# Sequence Variants of a Nanobody Directed at NEDD8-like Protein 2

The target was the ubiquitin-like protein NEDD8-like protein 2 from *Dictyostelium*, possibly a single domain of it, and the binder was a nanobody.

Target sequence: MNINLQFHSTGKRTELNFDETDKIELIKNSIRIMEGINPQEQKLIFDGKVLKDTSTLKSCGIKDGSTISVLFEKSSNFLK

Starting nanobody, numbered sequentially along the chain shown: QVQLQESGGGLVQAGGSLRLSCAASGSVSRINGAGWYRQAPGKQREFVAISQEGGNDYAGSVKGRFTISRDNAKNTVYLQMNSLEPEDTAVYYCNVYVETSLYWGQGTQVTVSA

Predicted structure:
């Protein structure tokens, strides 16, 4: 499924592809590749809730075309 | 606009080694980051290794046995897998970050027999 990441600090929007059975932690590792931010410093929000690393996309109610908000808890040095 | 092709998978006996390749083709200006992941039958896809500007990192279960590397001249990412165990049996996927986009490969099967 295709999902949209909306980065709060930069306004950047990126489309990524995952399986519904993938865990949230896999999204955070993909963000680490793109932005260089450790997963522990990432907060993913969907439907007003902070997503748990061990949850699957399916269990969070994430579907094709869903948008997940991404926040970083560190300084702007992680912005690109 | 970028296509990824994994290769190097196959059948190997426990204790053996394999080197996986993930070749990027198309409009590849530069690989800025890459990762390897695996999915065993009936399980969720899990992180294996990551290579990025800040360095490399590995899942605890493969640390010391697997090595991620990149050859930017060939636009190829590698995973050297040593001391393979039956529990390493999975489909292995790569992804790469090029400019503003993240691309996934289609996967390559690795089977480790006792």
């Amino acid at each position: 499924m295709n999902i949209n990441l909306q980065f709060h600090s930069t306004g950047k929007r990126t489309e990524l592809n995952f399986d519904e059975t993938d865990k949230i932690e896999l999204i955070k590792n993909s963000i680490r590749i793109m932005e260089g931010i450790n997963p522990q410093e990432q907060k993913l929000i969907f439907d007003g809730k902070v997503l748990k690393d061990t949850s699957t996309l399916k269990s969070c109610g994430i579907k094709d075309g869903s948008t997940i908000s991404v926040l970083f808890e560190k300084s702007s040095n992680f912005l690109k | 606009q970028v296509q990824l092709q994994e290769s190097g998978g196959g059948l190997v006996q426990a204790g053996g080694s394999l080197r996986l390749s993930c070749a990027a083709s198309g409009s590849v200006s530069r690989i800025n980051g890459a990762g390897w992941y695996r999915q065993a039958p009936g399980k969720q896809r899990e992180f294996v290794a990551i290579s990025q500007e800040g360095g490399n990192d590995y899942a605890g279960s493969v640390k010391g046995r697997f090595t991620i590397s990149r050859d930017n001249a060939k636009n190829t990412v590698y995973l050297q897998m040593n001391s393979l165990e039956p529990e390493d049996t999975a489909v292995y996927y790569c992804n790469v970050y090029v400019e503003t986009s993240l691309y996934w490969g289609q996967g390559t099967q690795v089977t480790v027999s006792a």

All structures and all verdicts on binding reported here were computed, not measured.

## 1. G35M

The first variant carried the substitution G35M in CDR1 of the starting nanobody, which served as the parent. Computed for G35M: weaker binding to the target. In the parent, G35 made only light contact with I33, a nonpolar residue on a helix of the target. With methionine in its place, the model no longer gave a trustworthy placement of the nanobody, so no new contacts could be read. Methionine is much larger than glycine, and a plausible reading is that the long side chain did not fit where the binder's CDR1 met the helix. The parent was retained.

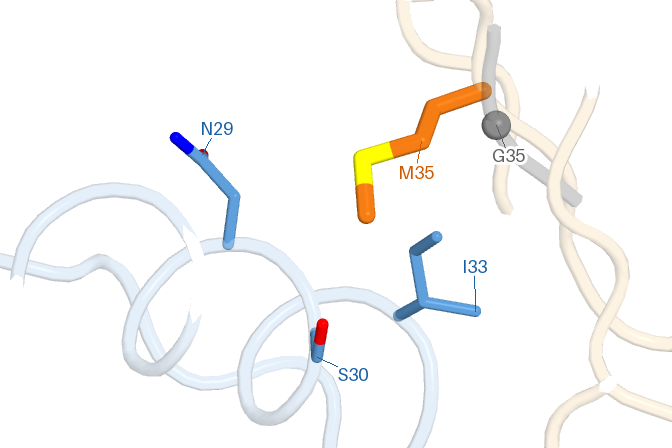
Close-up of G35M near target residues N29, S30 and I33, with the old side chain in gray, the new one in orange and the target's residues in blue. Only one of the repeated predictions is pictured each time, with dashes for its possible hydrogen bonds; the text counts only contacts that most of the models share.

## 2. Q52E

The substitution Q52E lay in CDR2. It would seem that Q52E left affinity for the target about where it was, as far as the prediction could tell. In the parent, Q52 lightly touched target residues R32, I33 and G36. Glutamate at the same position formed a salt bridge with R32, as expected when a negative side chain replaces a neutral one of similar size beside a positive residue. The contacts do not explain why this added charge pair brought no predicted gain. The parent was unchanged.

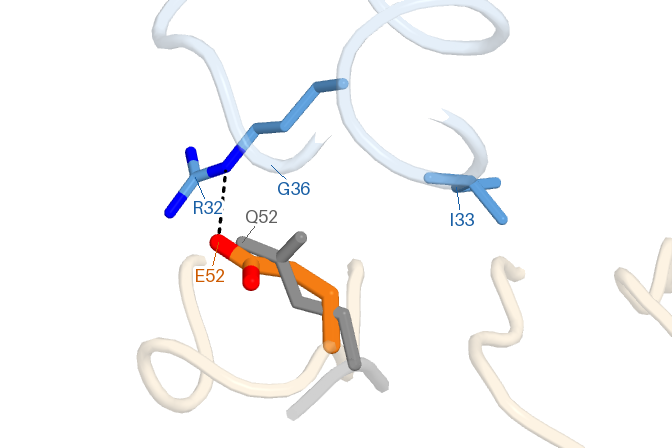
Close-up of Q52E near target residues R32, I33 and G36.

## 3. Q52E with N56D

This variant combined two CDR2 substitutions, Q52E and N56D, in the starting nanobody. Together they left it, by prediction, an about equally good binder. E52 again formed a salt bridge with the target's R32, replacing the light contacts of Q52. Position 56 had no lasting contact with the target either as asparagine or as aspartate. Elsewhere, the binder's W104 no longer lay against the target's N17. One inference is that the second negative charge, at position 56, was too far from the target to matter much. The parent stayed as it was.

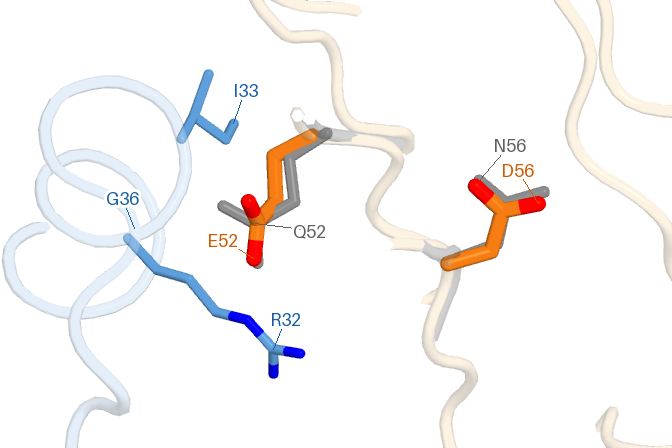
Close-up of Q52E and N56D with target residues R32, I33 and G36.

## 4. N56D

Here N56D in CDR2 was tested alone. The prediction was that N56D probably made no appreciable difference to binding. Neither N56 in the parent nor D56 in the variant held a steady contact with the target, and no other contact changed. The substitution adds a negative charge, but a side chain that does not reach the target would be expected to have little influence on it. The variant was not carried forward, and the starting nanobody remained the parent.

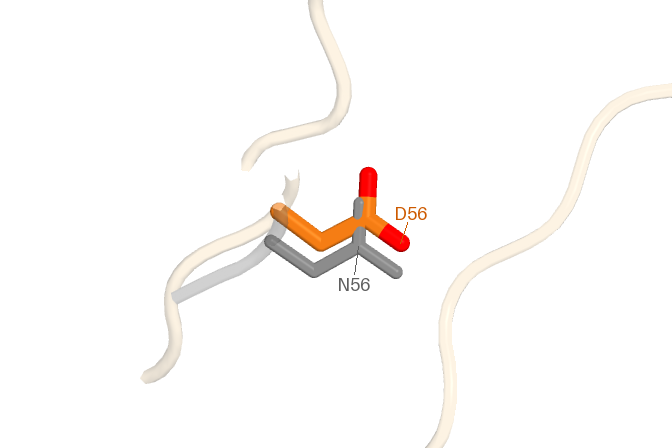
Close-up of N56D, where no target residue is close enough to be drawn.

## 5. Y97R with T100K

Two CDR3 substitutions, Y97R and T100K, were introduced together. Computed for Y97R with T100K: weaker binding to the target. In the parent, the aromatic ring of Y97 lay against I33 and M34 on the target's helix, while T100 only grazed the target's T14. No reliable pose was obtained for the variant, so the new side chains could not be assigned contacts. Both substitutions introduced positive charge, and arginine in particular replaced an aromatic residue facing two nonpolar ones, which may have been unfavorable. The pair was tested jointly, so this variant alone does not divide the effect between them. The parent was kept.

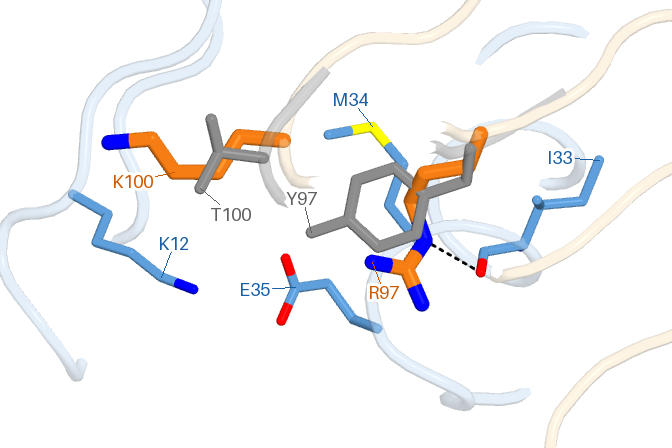
Close-up of Y97R and T100K with target residues K12, I33, M34 and E35.

## 6. N56D with L102F

This variant joined N56D in CDR2 to L102F in CDR3. It would seem that N56D with L102F left the predicted affinity for the target higher. Position 56 still had no steady contact with the target. At position 102, leucine had packed against L16 on a target strand, whereas phenylalanine reached L16 and also S30, I33 and M34 on the helix. The binder's R45, already paired with the target's D22, gained a salt bridge with D19, while W104 lost its packing against N17.

The larger, aromatic side chain of F102 probably covered more of this largely nonpolar patch. N56D had been neutral alone, which points toward L102F, although L102F was not tested by itself. Both substitutions were carried forward, and the nanobody with D56 and F102 became the parent.

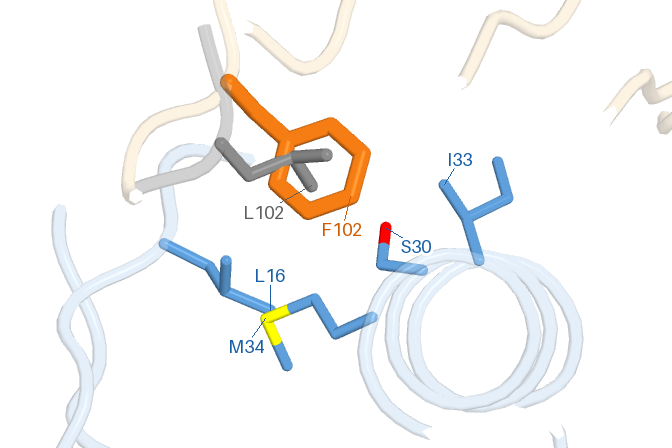
Close-up of L102F with target residues L16, S30, I33 and M34.

## 7. A34W

The substitution A34W was made in CDR1 of the new parent. A34W left the nanobody, by prediction, a much weaker binder. A34 had made only slight contact with the target's I33. Once tryptophan replaced it, the nanobody could not be placed with confidence, and its contacts were therefore unknown. Tryptophan is far bulkier than alanine, so crowding in or around CDR1 is a reasonable suspicion, though the model does not show it directly. The parent with D56 and F102 was retained.

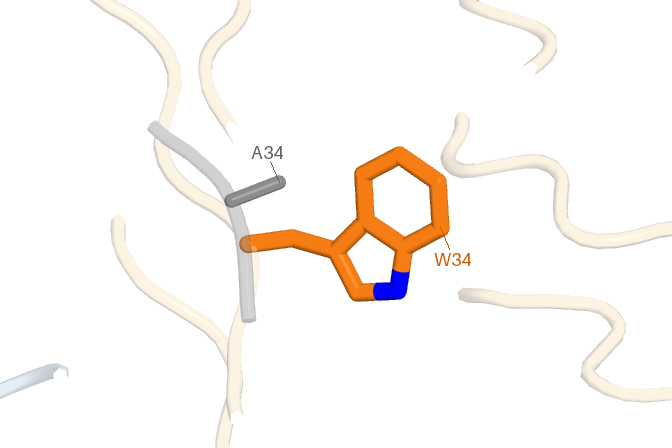
Close-up of A34W, where no target residue is close enough to be drawn.

## 8. G33T

G33T altered another small CDR1 residue. The substitution probably impaired binding severely, according to the prediction. In the parent, G33 came just within reach of the target's I33, a residue that happens to share its number. The threonine variant yielded no dependable pose, and so no contacts to compare. Any side chain at position 33 takes up room that glycine leaves empty, and lack of space is the simplest inference. The parent did not change.

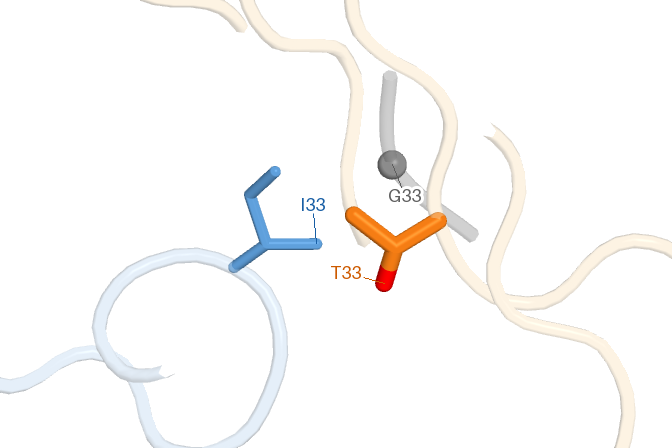
Close-up of G33T with target residue I33.

## 9. D57P

D57P replaced a charged residue in CDR2. Computed for D57P: much weaker binding to the target. In the parent, D57 both packed against the target's R32 and formed a salt bridge with it. The proline variant had no confidently predicted placement, so it is not known what P57 would have faced. Proline has no charge with which to pair with R32, and the loss of that attraction is a likely contributor. D57 was therefore kept, and the parent stood.

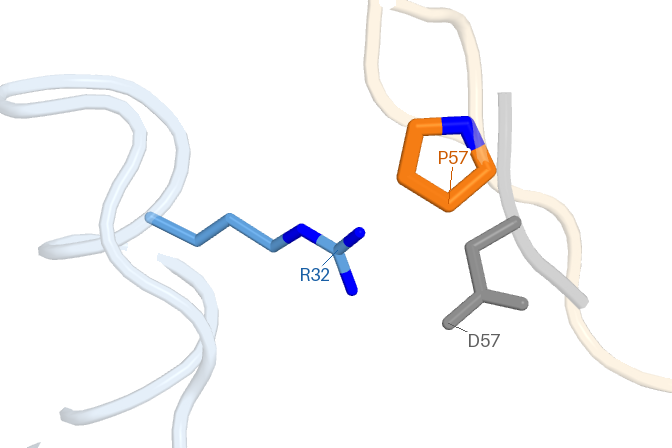
Close-up of D57P with target residue R32.

## 10. Q52E

Q52E was tested again, now in the parent containing D56 and F102. It would seem that Q52E left the predicted affinity for the target higher in this setting. Q52 had packed against the target's I33. E52 kept that contact and added a salt bridge with R32, a combination that suits a negative side chain next to a positive residue.

The same substitution had made no clear difference in the starting nanobody, with or without N56D. Its predicted benefit thus appeared only once F102 was present, which suggests dependence on context, although the contacts do not show how the two positions cooperate. E52 was carried forward, and the nanobody with E52, D56 and F102 became the parent.

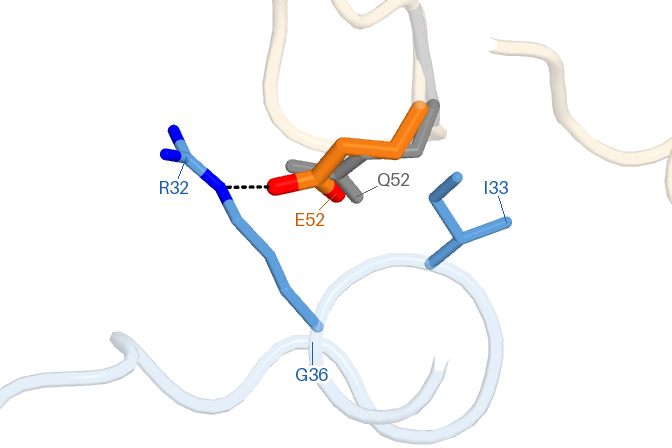
Close-up of Q52E with target residues R32, I33 and G36.

## 11. G33I

Position 33 of CDR1 was revisited with G33I. This substitution left the nanobody, by prediction, a much weaker binder. The parent's G33 made only a light contact with the target's I33, and the isoleucine variant gave no pose firm enough to interpret. Isoleucine is nonpolar, and threonine at the same position is polar, yet both were predicted to be strongly unfavorable. Their shared feature is bulk beyond that of glycine, so size seems a better explanation than polarity. The parent was retained.

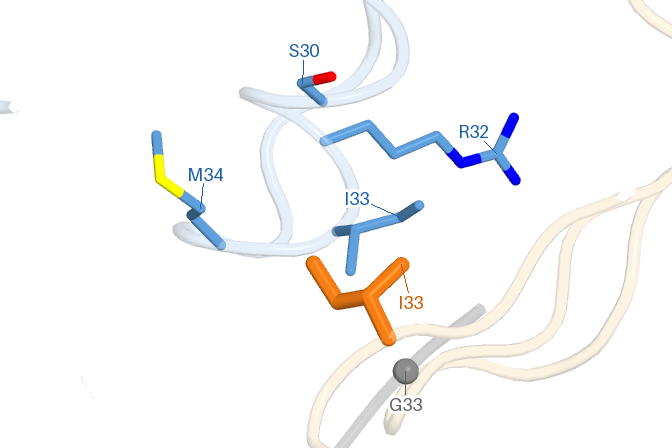
Close-up of G33I, laid onto the earlier design's pose, with target residues S30, R32, I33 and M34.

## 12. Y97R

Y97R in CDR3 was now tested without T100K. It probably impaired binding severely, according to the prediction. The parent's Y97 packed against I33 and M34 of the target, and with arginine there the model offered no trustworthy pose. As before, a charged side chain in place of an aromatic one seems poorly matched to these nonpolar residues. The variant also showed that Y97R was enough by itself to lower predicted binding in this parent, which makes it a likely contributor to the earlier result with T100K. Y97 was kept.

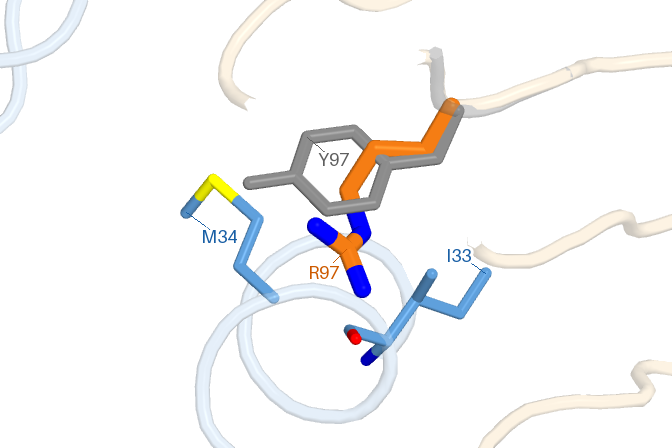
Close-up of Y97R, laid onto the earlier design's pose, with target residues I33 and M34.

## 13. G35K

G35K placed a lysine in CDR1. Computed for G35K: much weaker binding to the target. G35 had only lightly touched the target's I33, whereas K35 packed against I33 and hydrogen-bonded to S30. These local gains came with a shift of the whole nanobody on the target. R45 lost its packing against the target's L26, and D57 lost its packing against R32. It may be that a long, charged side chain could be accommodated here only by displacing better contacts. The parent remained the nanobody with E52, D56 and F102.

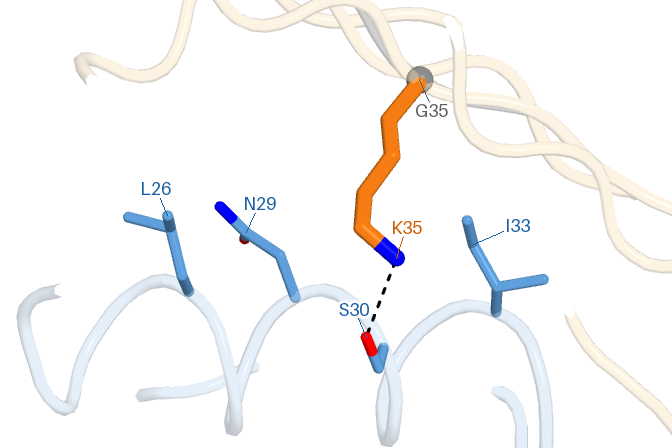
Close-up of G35K with target residues L26, N29, S30 and I33.

## 14. G35V

G35V introduced a compact nonpolar side chain at the same CDR1 position. It would seem that G35V left the predicted affinity for the target much higher. V35 itself touched the target only lightly, at N29 and I33. The clearer change was at Y37, in the framework, whose side chain gained hydrogen bonds to N29 and to the backbone of L26. D57 lost its packing against R32 but kept its salt bridge.

Valine is smaller than methionine or lysine, and a modest nonpolar group may suit the limited space beside I33. How it favored the new bonds of Y37 is not evident from the contacts. V35 was carried forward, giving a parent with V35, E52, D56 and F102.

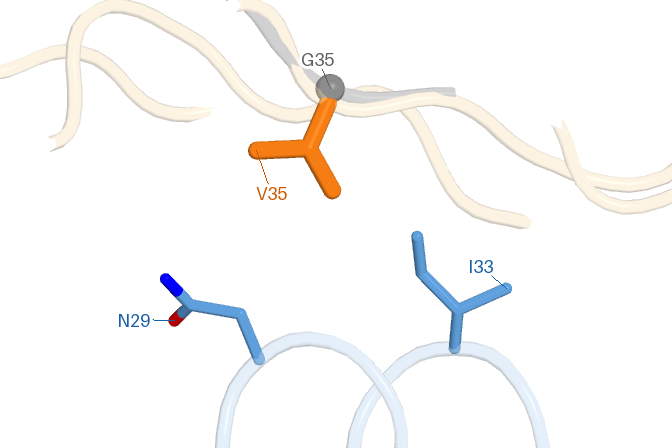
Close-up of G35V with target residues N29 and I33.

## 15. N95D

N95D changed a residue in CDR3. It left the nanobody, by prediction, a weaker binder. N95 had lightly touched the target's S30, while D95 instead came near F18. Several contacts were gained: V35 packed against I33, Y37 packed against F18, and the side chain of Q44 hydrogen-bonded to the backbone of T21. In exchange, W104 lost both its packing against F18 and its hydrogen bond to the backbone of N17. A negative charge close to the aromatic F18 is a plausible source of the penalty. The parent was unchanged.

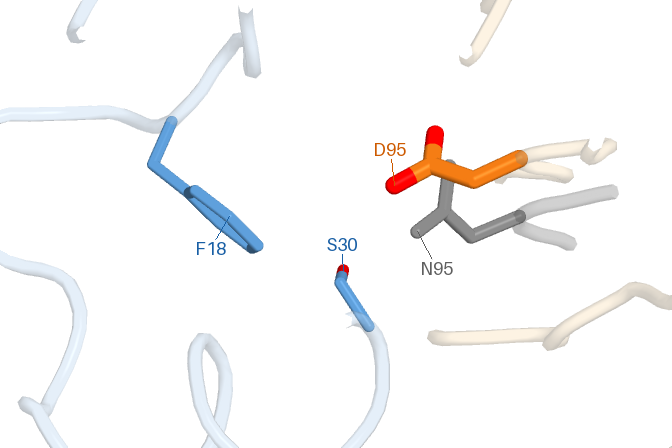
Close-up of N95D with target residues F18 and S30.

## 16. I50L with S51L

Two neighboring CDR2 substitutions, I50L and S51L, were made together. They probably made no appreciable difference to predicted binding. I50 had packed against the target's R32 and I33; L50 kept both contacts and added N29. Position 51 touched I33 only slightly, before and after. E52 lost its packing against R32. Isoleucine and leucine are both nonpolar and of similar size, which may be why position 50 tolerated the exchange, though neither substitution was tested alone. The parent was retained.

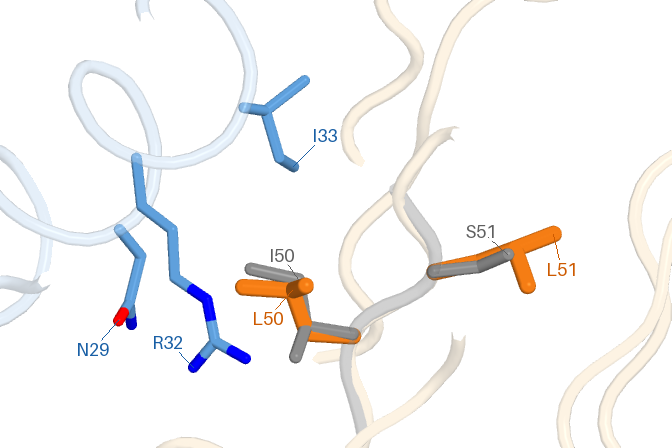
Close-up of I50L and S51L with target residues N29, R32 and I33.

## 17. E52Q with F102L

This variant returned two positions to their starting residues, with E52Q in CDR2 and F102L in CDR3. Computed for E52Q with F102L: much weaker binding to the target. Q52 replaced the salt bridge and packing of E52 with hydrogen bonds to R32, one of them to its backbone. L102 still packed against L16, S30, I33 and M34, as F102 had. Y37, however, lost its hydrogen bonds to N29 and to the backbone of L26. The variant gave up a negative charge beside R32 and an aromatic ring on the nonpolar patch, and either loss could have contributed. The parent was kept.

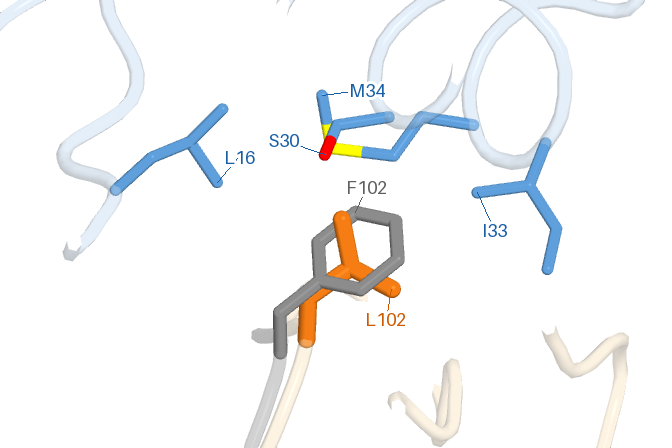
Close-up of F102L with target residues L16, S30, I33 and M34.

## 18. Y97H with F102Y

Both principal aromatic positions of CDR3 were altered here, by Y97H and F102Y. It would seem that the pair left the predicted affinity for the target much lower. H97 packed against S30 and I33 but no longer against M34. Y102 packed against L16 and N17 and its side chain hydrogen-bonded to the backbone of N17, but it lost S30, I33 and M34. Y37 also lost its hydrogen bond to the backbone of L26, and R45 its packing against that residue. Both new side chains were more polar than those they replaced, which may suit this nonpolar surface less well. Their separate effects are unknown. The parent stood.

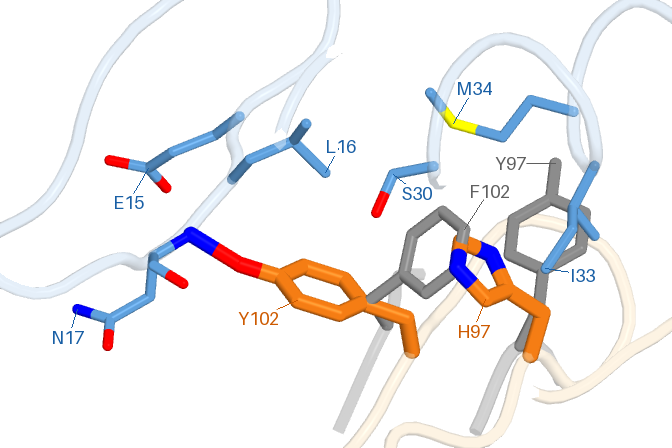
Close-up of F102Y and Y97H with target residues E15, L16, N17, S30, I33 and M34.

## 19. V35W

V35W enlarged the CDR1 side chain at position 35. It left the nanobody, by prediction, a much weaker binder. V35 had made light contact with the target's N29 and I33, and no reliable placement was found once tryptophan took its place. Like methionine and lysine before it, tryptophan is larger than valine, which again suggests limited room. V35 was retained.

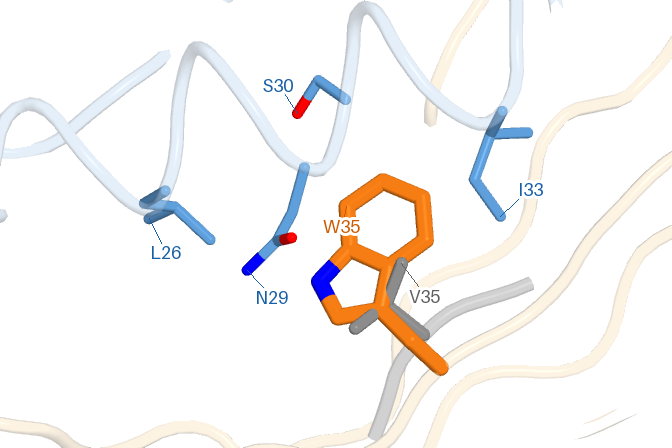
Close-up of V35W with target residues L26, N29, S30 and I33.

## The Resulting Nanobody

The overall best design was the parent established by G35V. It differed from the starting nanobody by G35V, Q52E, N56D and L102F, and was predicted to bind much more strongly.

Final nanobody: QVQLQESGGGLVQAGGSLRLSCAASGSVSRINGAVWYRQAPGKQREFVAISEEGGDDYAGSVKGRFTISRDNAKNTVYLQMNSLEPEDTAVYYCNVYVETSFYWGQGTQVTVSA

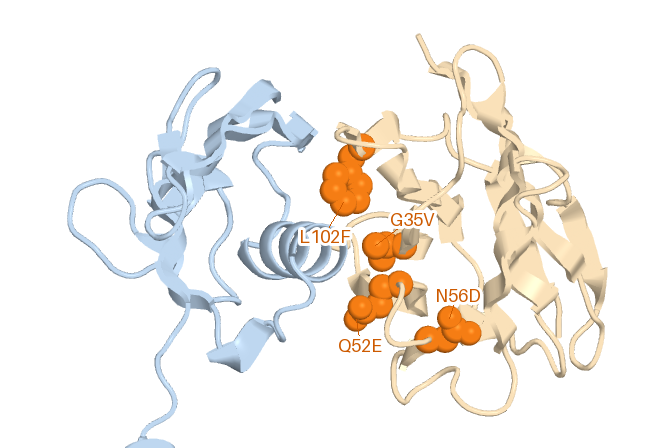
The whole final complex, with the target in pale blue, the binder in pale orange, and the side chains that differ from the start as orange spheres.

## What the Target Favors in a Binder

The predictions favored a binder that covers the target's nonpolar patch, formed by L16 on a strand and I33 and M34 on a helix, with aromatic side chains from CDR3. Tyrosine at binder position 97 served this purpose, and arginine there was predicted to be harmful even alone. Phenylalanine was favored at position 102, although its benefit was seen only alongside the apparently neutral N56D. The case against histidine at 97 and tyrosine at 102 is less certain, because they were tested together. At position 50, a nonpolar residue appeared suitable, and isoleucine and leucine seemed interchangeable within the pair tested.

Around the target's R32, negative charge was favored. D57 supplied it in every parent, and its replacement by proline was predicted to be costly. E52 added a second salt bridge, but its predicted advantage emerged only in the presence of F102. R45 offered the opposite charge to the target's D19 and D22, while Y37 and W104 contributed hydrogen bonds and packing; these three framework residues were never substituted, so their importance is inferred from contacts alone.

CDR1 called for restraint in size. Position 33 was best left as glycine, position 34 did not accept tryptophan, and position 35 favored valine over glycine, methionine, lysine and tryptophan. New contacts alone were a poor guide, since lysine at position 35 gained some and still fared much worse. The predictions therefore favor compact CDR1 residues, aromatic CDR3 residues on the nonpolar patch and acidic CDR2 residues facing R32. They advise against bulk in CDR1, positive charge at position 97, and a negative charge at position 95, near F18.